The site considered here, on the addiction module toxin RelE from an unclassified Chloroflexota bacterium, posed a problem of mixed chemistry. Its helices placed greasy isoleucine, valine and leucine side chains among arginines and glutamates, and a neighboring strand offered backbone groups for hydrogen bonding. A binder had to cover the hydrophobic parts without stranding the polar ones.

The target sequence, possibly one domain of the protein, was: MSYNIKISRKAEKEIAHLPSKIRRQVVEKILSLENNPYSQDIKQLKGEKDAYRVDSGEYRILFYLDNQVKEVTIFRVKHRRDVYRNL

The starting binder was a 115-residue nanobody: EVQLVESGGGLVQAGESLRLSCAASGSISSFFGLGWYRQPPGKQREGVAAIILGDIIIYAESVKGRFAISKANAKNTVYLQMNSLRPEDTAVYYCKVSNSVDAYWGQGTQVTVSS

Structure prediction before any mutation:
Amino acid sequence: MSYNIKISRKAEKEIAHLPSKIRRQVVEKILSLENNPYSQDIKQLKGEKDAYRVDSGEYRILFYLDNQVKEVTIFRVKHRRDVYRNL
Amino acid sequence: EVQLVESGGGLVQAGESLRLSCAASGSISSFFGLGWYRQPPGKQREGVAAIILGDIIIYAESVKGRFAISKANAKNTVYLQMNSLRPEDTAVYYCKVSNSVDAYWGQGTQVTVSS
Repeated sequence: MSYNIKISRKAEKEIAHLPSKIRRQVVEKILSLENNPYSQDIKQLKGEKDAYRVDSGEYRILFYLDNQVKEVTIFRVKHRRDVYRNL
Repeated sequence: EVQLVESGGGLVQAGESLRLSCAASGSISSFFGLGWYRQPPGKQREGVAAIILGDIIIYAESVKGRFAISKANAKNTVYLQMNSLRPEDTAVYYCKVSNSVDAYWGQGTQVTVSS
């Protein structure tokens, strides 16, 4: 019942540029989605089909969720202040 | 496109060590994720250890302090050093490599820990 995690190139770059402590926390949160995304406090994004967010401190992890193939695709990792600028 | 072959499993006594190897048919240096998973008898596959983005190392709580994941890019190989083995570590161990497009799995190697 686990989900496969994919990370877009853009999200990879965003994660790579985070300070090391925050980067580890973000990666830990992303991997937690493998077991069951719905066991986390996820929220659906307004105006995006099948897109969700989950928070790691001040950062938001944006992802698509496909329940039929059990796949999570991380497409952005942004500071909560910046989320609305580039959606 | 990338083949993965695990080796190093076997039957050992509790408290002993094993080192698993995962040999890849191609370069592992560009994959965002390198990991070990295990499937205990009658249970679902679970994550054990991972190297993410080349330098972020994550362990399952049950193995932290006992297991160590590492890699050798020049050999296209991922390792899992398993120390202080317990009967509950008995499982088929799989390696996985992943990028933004694909994930590749090995066929698995059996680890059996008797008391």

Residues are numbered sequentially along each chain, with no antibody numbering scheme. In each round a script mutated the parent, meaning the best binder so far. All structures and binding effects here were computed, and would need confirming by experiment.

## Round 1: Leu53→Met

The binder's Leu53, in the CDR2 loop, rested against RelE's Glu12 and Ile15. Predicted affinity increased after Leu53→Met, and this variant became the parent.

Methionine kept the contact with RelE's Ile15 and exchanged Glu12 for Ala16. Its flexible, unbranched chain may have settled more comfortably on this hydrophobic stretch.

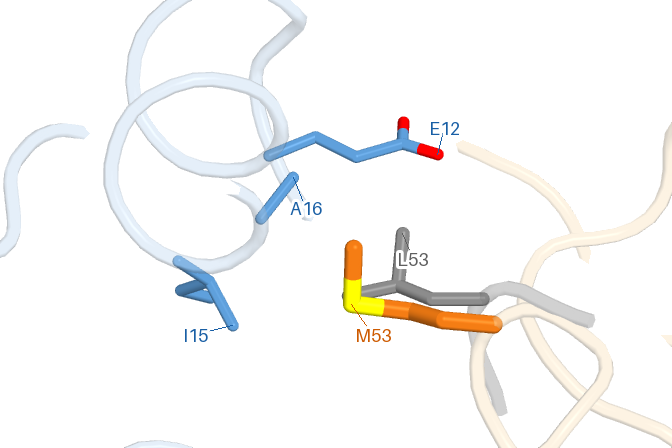
Leu53→Met beside RelE's Glu12, Ile15 and Ala16, with the old side chain in gray, the new one in orange and target residues in blue. Throughout, dashed lines are the polar contacts of just the one model drawn; the text follows the consensus of the predictions, so the two can differ.

## Round 2: Ile56→Thr

Also in CDR2, Ile56 lay against RelE's Arg23, Arg24 and Val27. I'd call Ile56→Thr a loser for predicted binding, and the parent stayed.

The variant could not be placed reliably on the target. Threonine is shorter and carries a hydroxyl, so it probably offered less to the valine and the arginines' hydrocarbon stems.

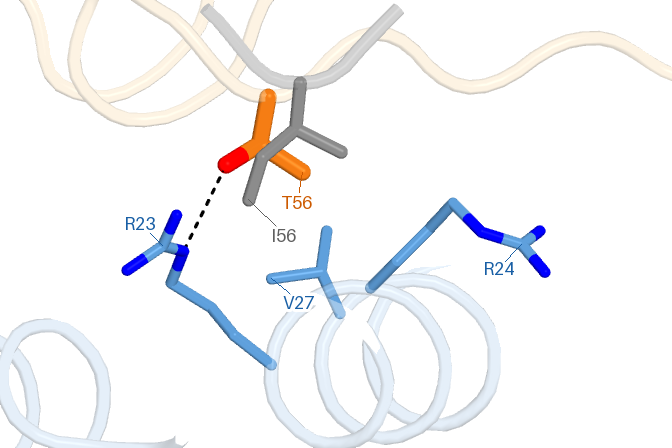
Ile56→Thr near RelE's Arg23, Arg24 and Val27.

## Round 3: Ile52→Ala

Ile52 of CDR2 covered Val27 and Leu31 on a RelE helix. According to the prediction, Ile52→Ala made the binder worse at holding the target, so it was dropped.

No trustworthy binding arrangement emerged. Trimming the side chain to a methyl group plausibly left that hydrophobic patch uncovered.

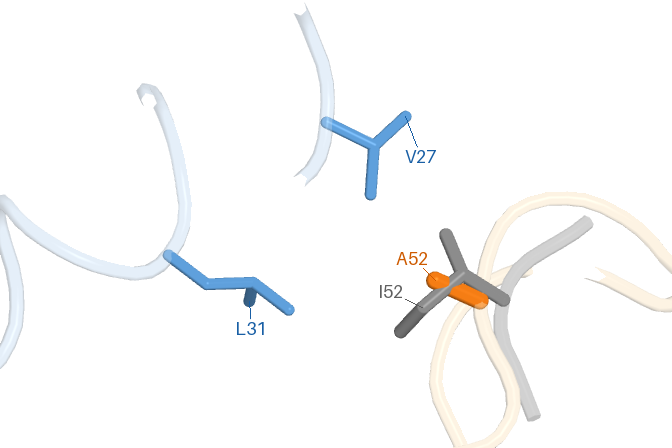
Ile52→Ala with RelE's Val27 and Leu31.

## Round 4: Phe32→Asn

In CDR1, the ring of Phe32 leaned on RelE's Ile7 and Glu12. Once Phe32→Asn was introduced, the modelled interaction strengthened, giving a new parent.

Asparagine hydrogen-bonded to the backbone of RelE's Ile7 and to Glu12, against which it also packed. Elsewhere, the binder's Ile58 reached RelE's Val27, while its Asp55 lost a salt bridge to Arg23. The amide likely helped by satisfying polar groups that a phenyl ring could only cover.

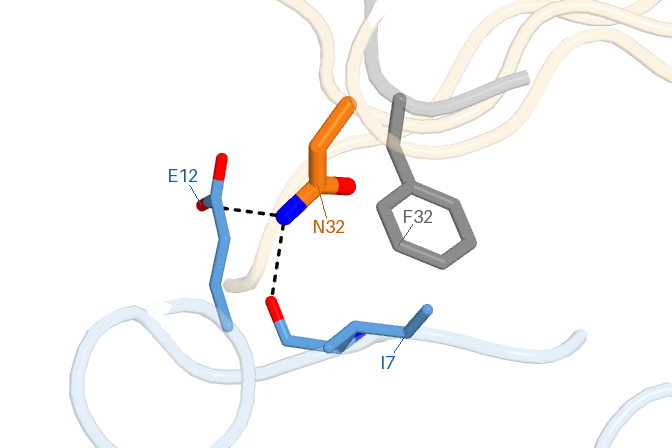
Phe32→Asn alongside RelE's Ile7 and Glu12.

## Round 5: Ile52→Leu

This mutation moved the branch point of Ile52, the side chain covering RelE's Val27 and Leu31. Predicted affinity fell steeply relative to the parent, which was retained.

Leucine touched only Val27. The binder's Met53 shifted from RelE's Ala16 toward Ile7, and its Ile58 came off Arg24. Since leucine and isoleucine are about equally large and greasy, shape seemed to matter here.

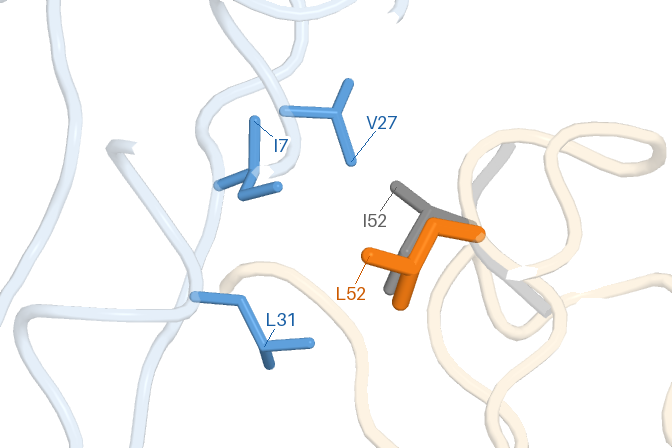
Ile52→Leu among RelE's Ile7, Val27 and Leu31.

## Round 6: Ile56→Phe

Ile56, now in contact with RelE's Arg23 and Val27, was replaced by an aromatic residue. I'd call Ile56→Phe a heavy loser in the prediction, and it was discarded.

The complex had no dependable pose. A rigid ring may have been too bulky, which, together with the threonine result, suggested a narrow range of acceptable side chains.

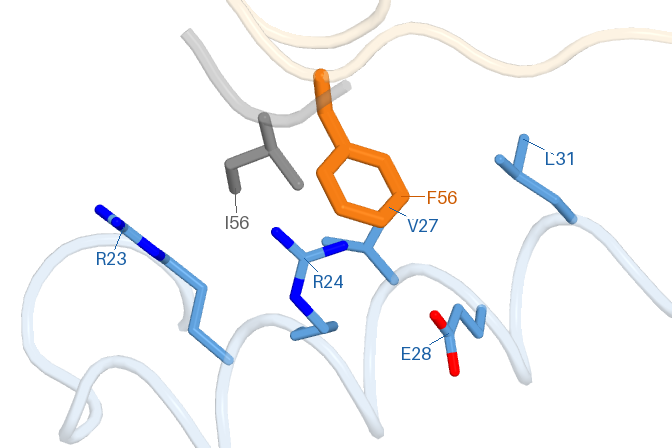
Ile56→Phe facing RelE's Arg23, Arg24, Val27, Glu28 and Leu31.

## Round 7: Ile58→Leu and Ala103→Ser

Ile58 of CDR2 spanned RelE's Arg24, Val27, Glu28 and Leu31, while Ala103 of CDR3 only grazed Lys6. The pair was predicted to leave the binder about as good at holding the target as before, and the parent stood.

Leucine kept the same neighbors. Serine hydrogen-bonded to RelE's Asn4, but the binder's Trp105 lost its own bond to that residue. Both mutations may have been tolerated, or their effects may have cancelled.

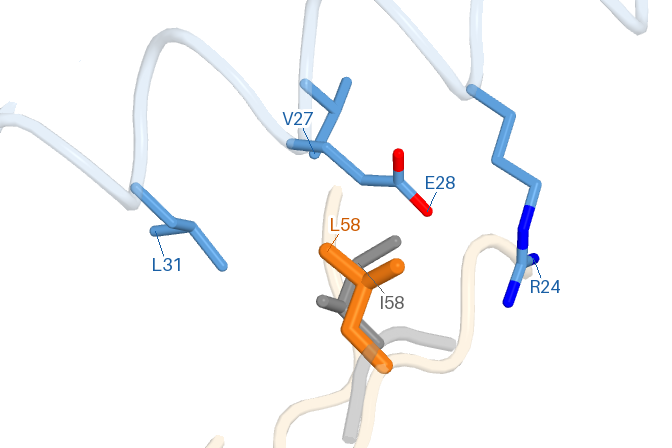
Ile58→Leu against RelE's Arg24, Val27, Glu28 and Leu31.

## Round 8: Asn32→Gly and Ile58→Gln

Asn32 bonded to RelE's Glu12 and Ile7 backbone, and Ile58 lay along the helix from Arg24 to Leu31. With Asn32→Gly and Ile58→Gln in place, the computed interaction weakened greatly, and neither was kept.

The binder's position became uncertain. Glycine removed the bonding side chain, and glutamine put a polar group on a partly greasy surface. Either could have been responsible.

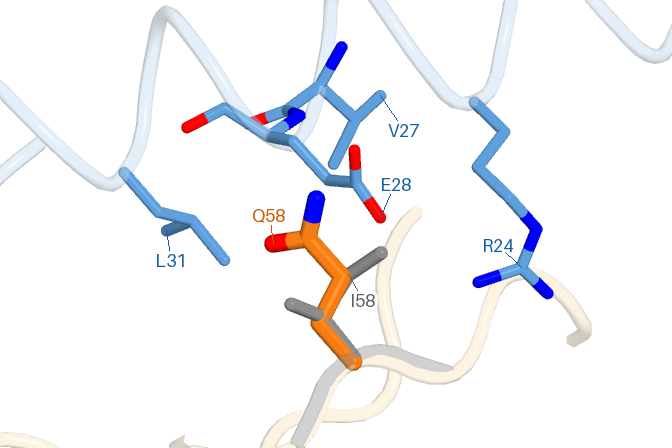
Ile58→Gln, with the variant laid onto the earlier design's pose, near RelE's Arg24, Val27, Glu28 and Leu31.

## Round 9: Lys96→Arg

Lys96 of CDR3, originally salt-bridged to RelE's Glu34, rested on Asn4 in this parent. Predicted affinity was roughly maintained after Lys96→Arg, so lysine stayed.

Arginine still touched RelE's Asn4 and added hydrogen bonds to it and to the Ile5 backbone. These brought no evident gain, perhaps because they merely replaced bonds to water.

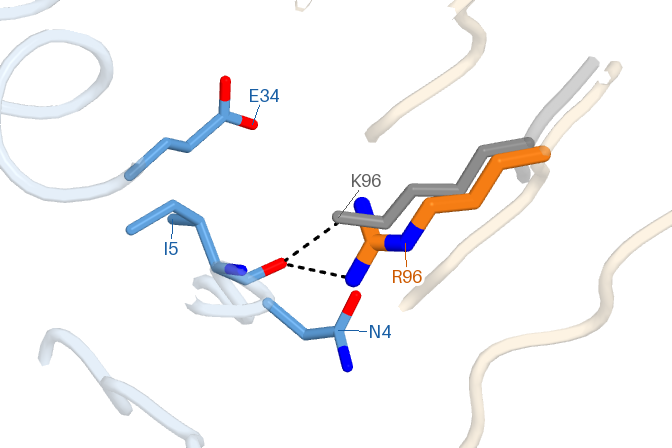
Lys96→Arg near RelE's Asn4, Ile5 and Glu34.

## Round 10: Asn32→Ser and Ile56→Val

These mutations shortened Asn32, the partner of RelE's Ile7 and Glu12, and Ile56, which sat on Arg23 and Val27. I'd call the combination a big loser for predicted binding, and the parent was unchanged.

Serine bonded to Glu12 but missed the Ile7 backbone, while valine kept isoleucine's neighbors. The binder's Ile58 also left RelE's Arg24, and its Trp105 lost the bond to Asn4. The missing backbone bond was a plausible cause, though valine could not be cleared.

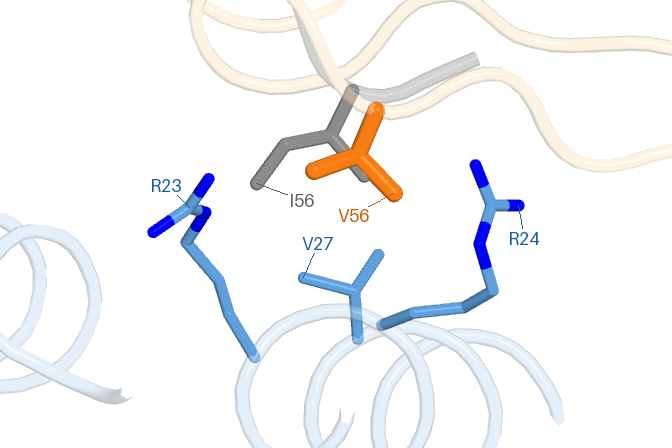
Ile56→Val with RelE's Arg23, Arg24 and Val27.

## Round 11: Ile52→Gln

Here a polar side chain replaced Ile52 over RelE's Val27 and Leu31. The prediction had Ile52→Gln holding the target less well, and it was set aside.

Glutamine reached both residues, but the binder's Met53 moved from RelE's Ile15 and Ala16 to Ile7, and its Asn32 lost the backbone bond. As with leucine, the neighbors shifted, suggesting that isoleucine's shape helped keep them in place.

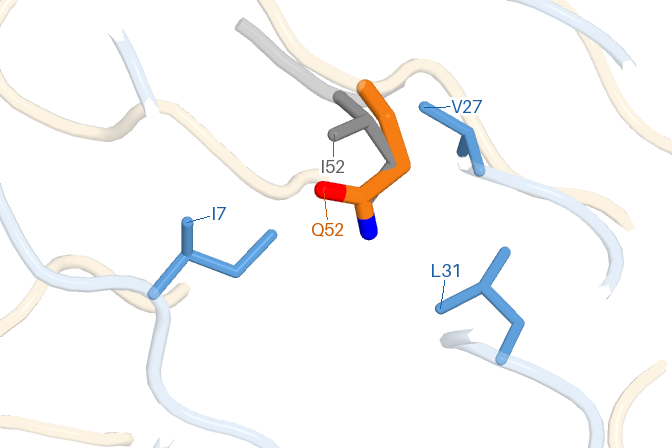
Ile52→Gln beside RelE's Ile7, Val27 and Leu31.

## Round 12: Asn99→Leu

Asn99 in CDR3 only brushed RelE's Lys6 and Ile7. Once Asn99→Leu was made, the modelled interaction weakened sharply, and the parent remained.

No credible pose was found, and such light contacts did not explain so large a loss. Asparagine can adopt backbone angles that leucine disfavors, so loop shape may have been involved.

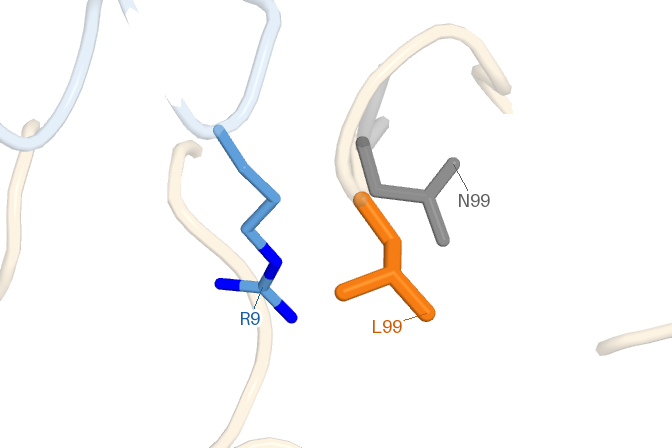
Asn99→Leu near RelE's Arg9.

## Round 13: Ser98→Tyr

The adjacent Ser98 made only glancing contact with RelE's Ile5. Computed affinity decreased following Ser98→Tyr, which was not carried forward.

Tyrosine merely skimmed RelE's Ile5 and Leu31. Meanwhile the binder's Asn32 lost its bond to the Ile7 backbone, and its Trp105 the bond to Asn4. The ring apparently disturbed the fit along the strand while adding little packing.

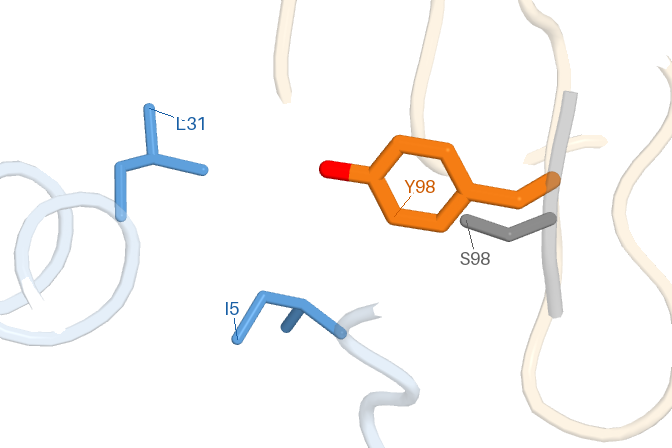
Ser98→Tyr with RelE's Ile5 and Leu31.

## Round 14: Met53→Ile

By now Met53 touched RelE's Glu12, Ile15 and Ala16. I'd call Met53→Ile a winner for predicted binding, and it became the parent.

Isoleucine contacted only Glu12 and Ile15, just as the original leucine had, so the contacts did not explain the gain. Branching close to the backbone may have steadied the loop in a way that neither leucine nor methionine did.

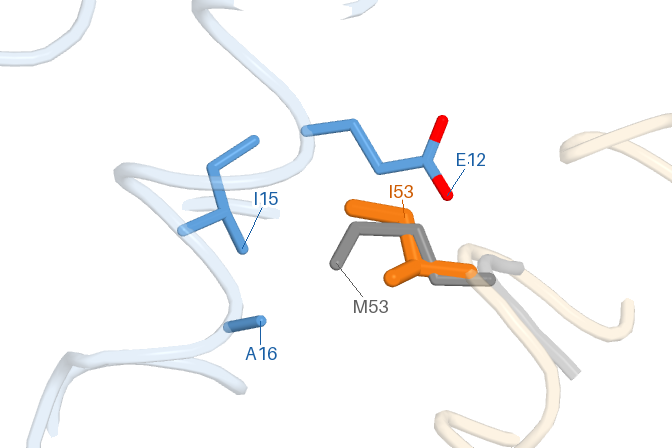
Met53→Ile beside RelE's Glu12, Ile15 and Ala16.

## Round 15: Ser100→Asp and Ala103→Ser

In CDR3, Ser100 sat against RelE's Ser8, and Ala103 lightly touched Lys6. According to the prediction, the pair made the binder better at holding the target, and both entered the parent.

Aspartate packed against RelE's Ser8 and Arg9 and formed a salt bridge with the arginine. Serine bonded to Asn4, and the backbone of the binder's Ser30 gained a bond to Arg9. Charge pairing was an appealing explanation, but neither mutation was tested alone.

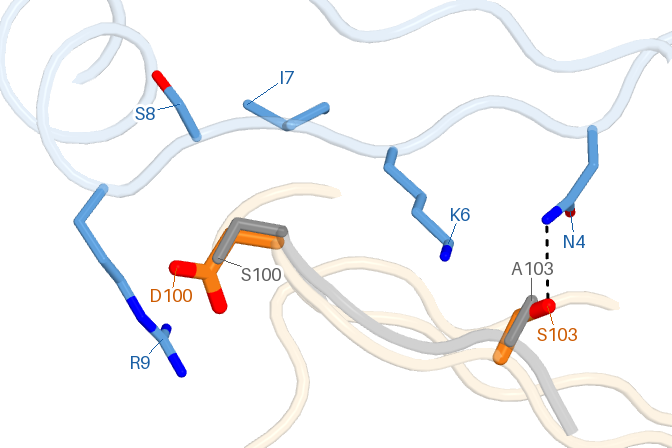
Ser100→Asp and Ala103→Ser along RelE's Asn4, Lys6, Ile7, Ser8 and Arg9.

## Round 16: Ile57→Ser and Asp100→Phe

Ile57 of CDR2 shared a backbone hydrogen bond with RelE's Arg24, while Asp100 touched Ser8 and paired with Arg9. With Ile57→Ser and Asp100→Phe, the predicted interaction became much weaker, and both were rejected.

Serine made no lasting contact. Phenylalanine lay on RelE's Ile7, Ser8 and Thr73, with the salt bridge gone, as was the bond from the binder's Ser30 to Arg9. Losing the hold on either arginine could have accounted for the drop.

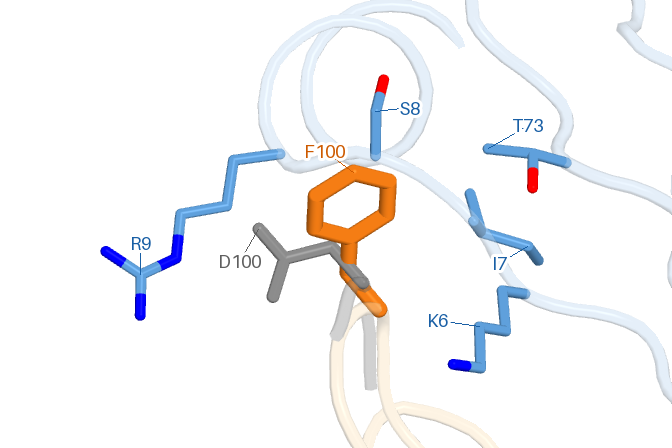
Asp100→Phe among RelE's Lys6, Ile7, Ser8, Arg9 and Thr73.

## Round 17: Asn99→Ser and Ser103→Thr

Asn99 skirted RelE's Lys6, Ile7 and Arg9, and Ser103 hydrogen-bonded to Asn4. Predicted affinity rose after the two mutations, producing a new parent.

Ser99 remained peripheral, and Thr103 packed on Asn4 instead of bonding to it. The binder's Lys96 traded a hydrogen bond with RelE's Asn4 for a salt bridge to Glu34. That rearrangement may have helped, though it could not be assigned to either mutation.

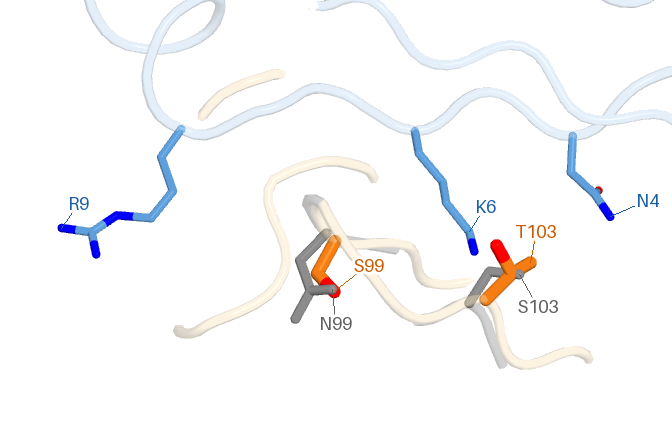
Ser103→Thr and Asn99→Ser near RelE's Asn4, Lys6 and Arg9.

## Round 18: Ile56→Val and Ser99→Lys

Ile56 rested on RelE's Arg23 and Val27, while Ser99 scarcely met Lys6 and Ile7. I'd call this pair a major loser for modelled binding, and the parent held.

Valine kept those neighbors and added Arg24, but lysine found no stable partner. Among other shifts, the binder's Ile58 left RelE's Arg24 and its Lys96 lost the Glu34 salt bridge. The new lysine may have been repelled by RelE's Lys6 and Arg9, although valine had also featured in round 10's decline.

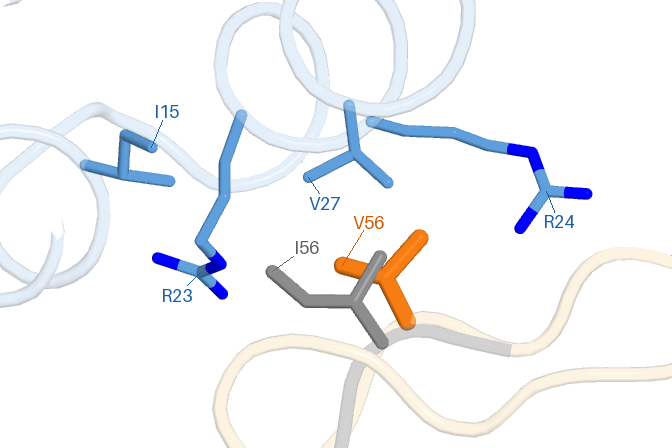
Ile56→Val with RelE's Ile15, Arg23, Arg24 and Val27.

## Round 19: Asn32→Trp

Asn32 was still hydrogen-bonded to RelE's Glu12 and Ile7 backbone. Asn32→Trp was predicted to make the binder far worse at holding the target, so asparagine stayed.

Tryptophan spread across RelE's Ile5, Lys6, Ile7 and Glu12 without those bonds. Other contacts shuffled, with the binder's Ile58 leaving RelE's Arg24 and Val27. As with phenylalanine, covering this spot seemed a poor substitute for bonding to it.

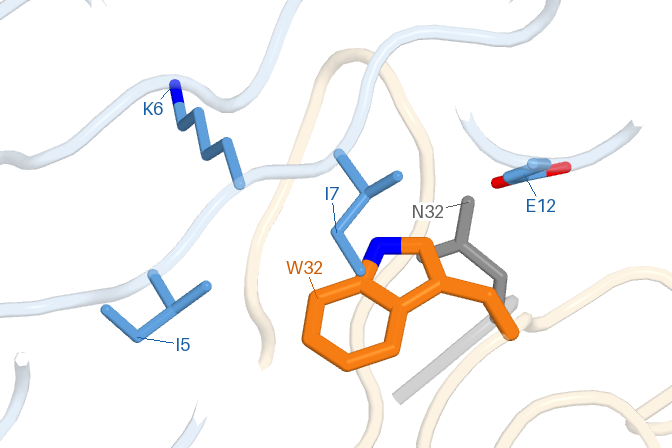
Asn32→Trp beside RelE's Ile5, Lys6, Ile7 and Glu12.

## What the predictions favor

The best design overall came from round 17: EVQLVESGGGLVQAGESLRLSCAASGSISSFNGLGWYRQPPGKQREGVAAIIIGDIIIYAESVKGRFAISKANAKNTVYLQMNSLRPEDTAVYYCKVSSDVDTYWGQGTQVTVSS

It differed from the start by Phe32→Asn, Leu53→Ile, Asn99→Ser, Ser100→Asp and Ala103→Thr. Its interface was modelled with confidence, and its predicted binding was far better than the starting nanobody's.

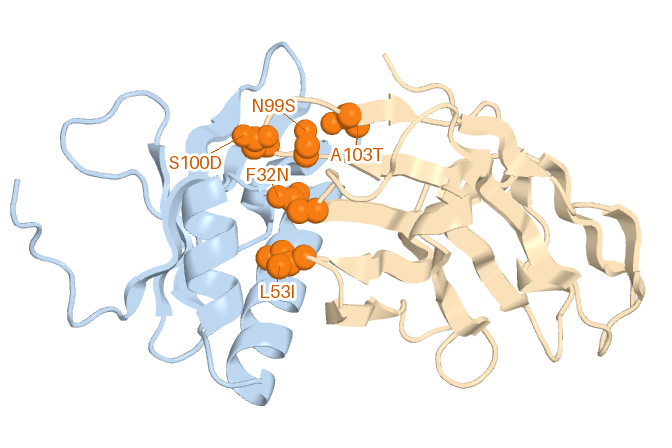
The final complex, with RelE in pale blue, the binder in pale orange and side chains that differ from the start as orange spheres.

On RelE's helices, the predictions favored a cluster of CDR2 isoleucines: Ile52 on the target's Val27 and Leu31, Ile53 on Glu12 and Ile15, Ile56 on Arg23 and Val27, and Ile58 from Arg24 to Leu31. Every replacement at binder positions 52 and 56 fared worse, although valine at 56 was never tried alone. Position 58 appeared to tolerate leucine.

Around this cluster, they favored compact polar residues, most clearly Asn32, which bonded to RelE's Glu12 and Ile7 backbone. The best design also had a small Ser99, Asp100 against RelE's Ser8 and Arg9, and Thr103 on Asn4. These arrived in paired mutations, and the Asp100 salt bridge was not evident in the final model.

The binder's Tyr37 and Lys96 engaged RelE's Glu34, while backbone bonds joined its Ile57 to the target's Arg24 and its Val101 to Lys6. The predictions favored keeping this close, chemically matched fit and avoiding added bulk, particularly aromatic rings at binder positions 32, 56 and 98, or leucine at 99.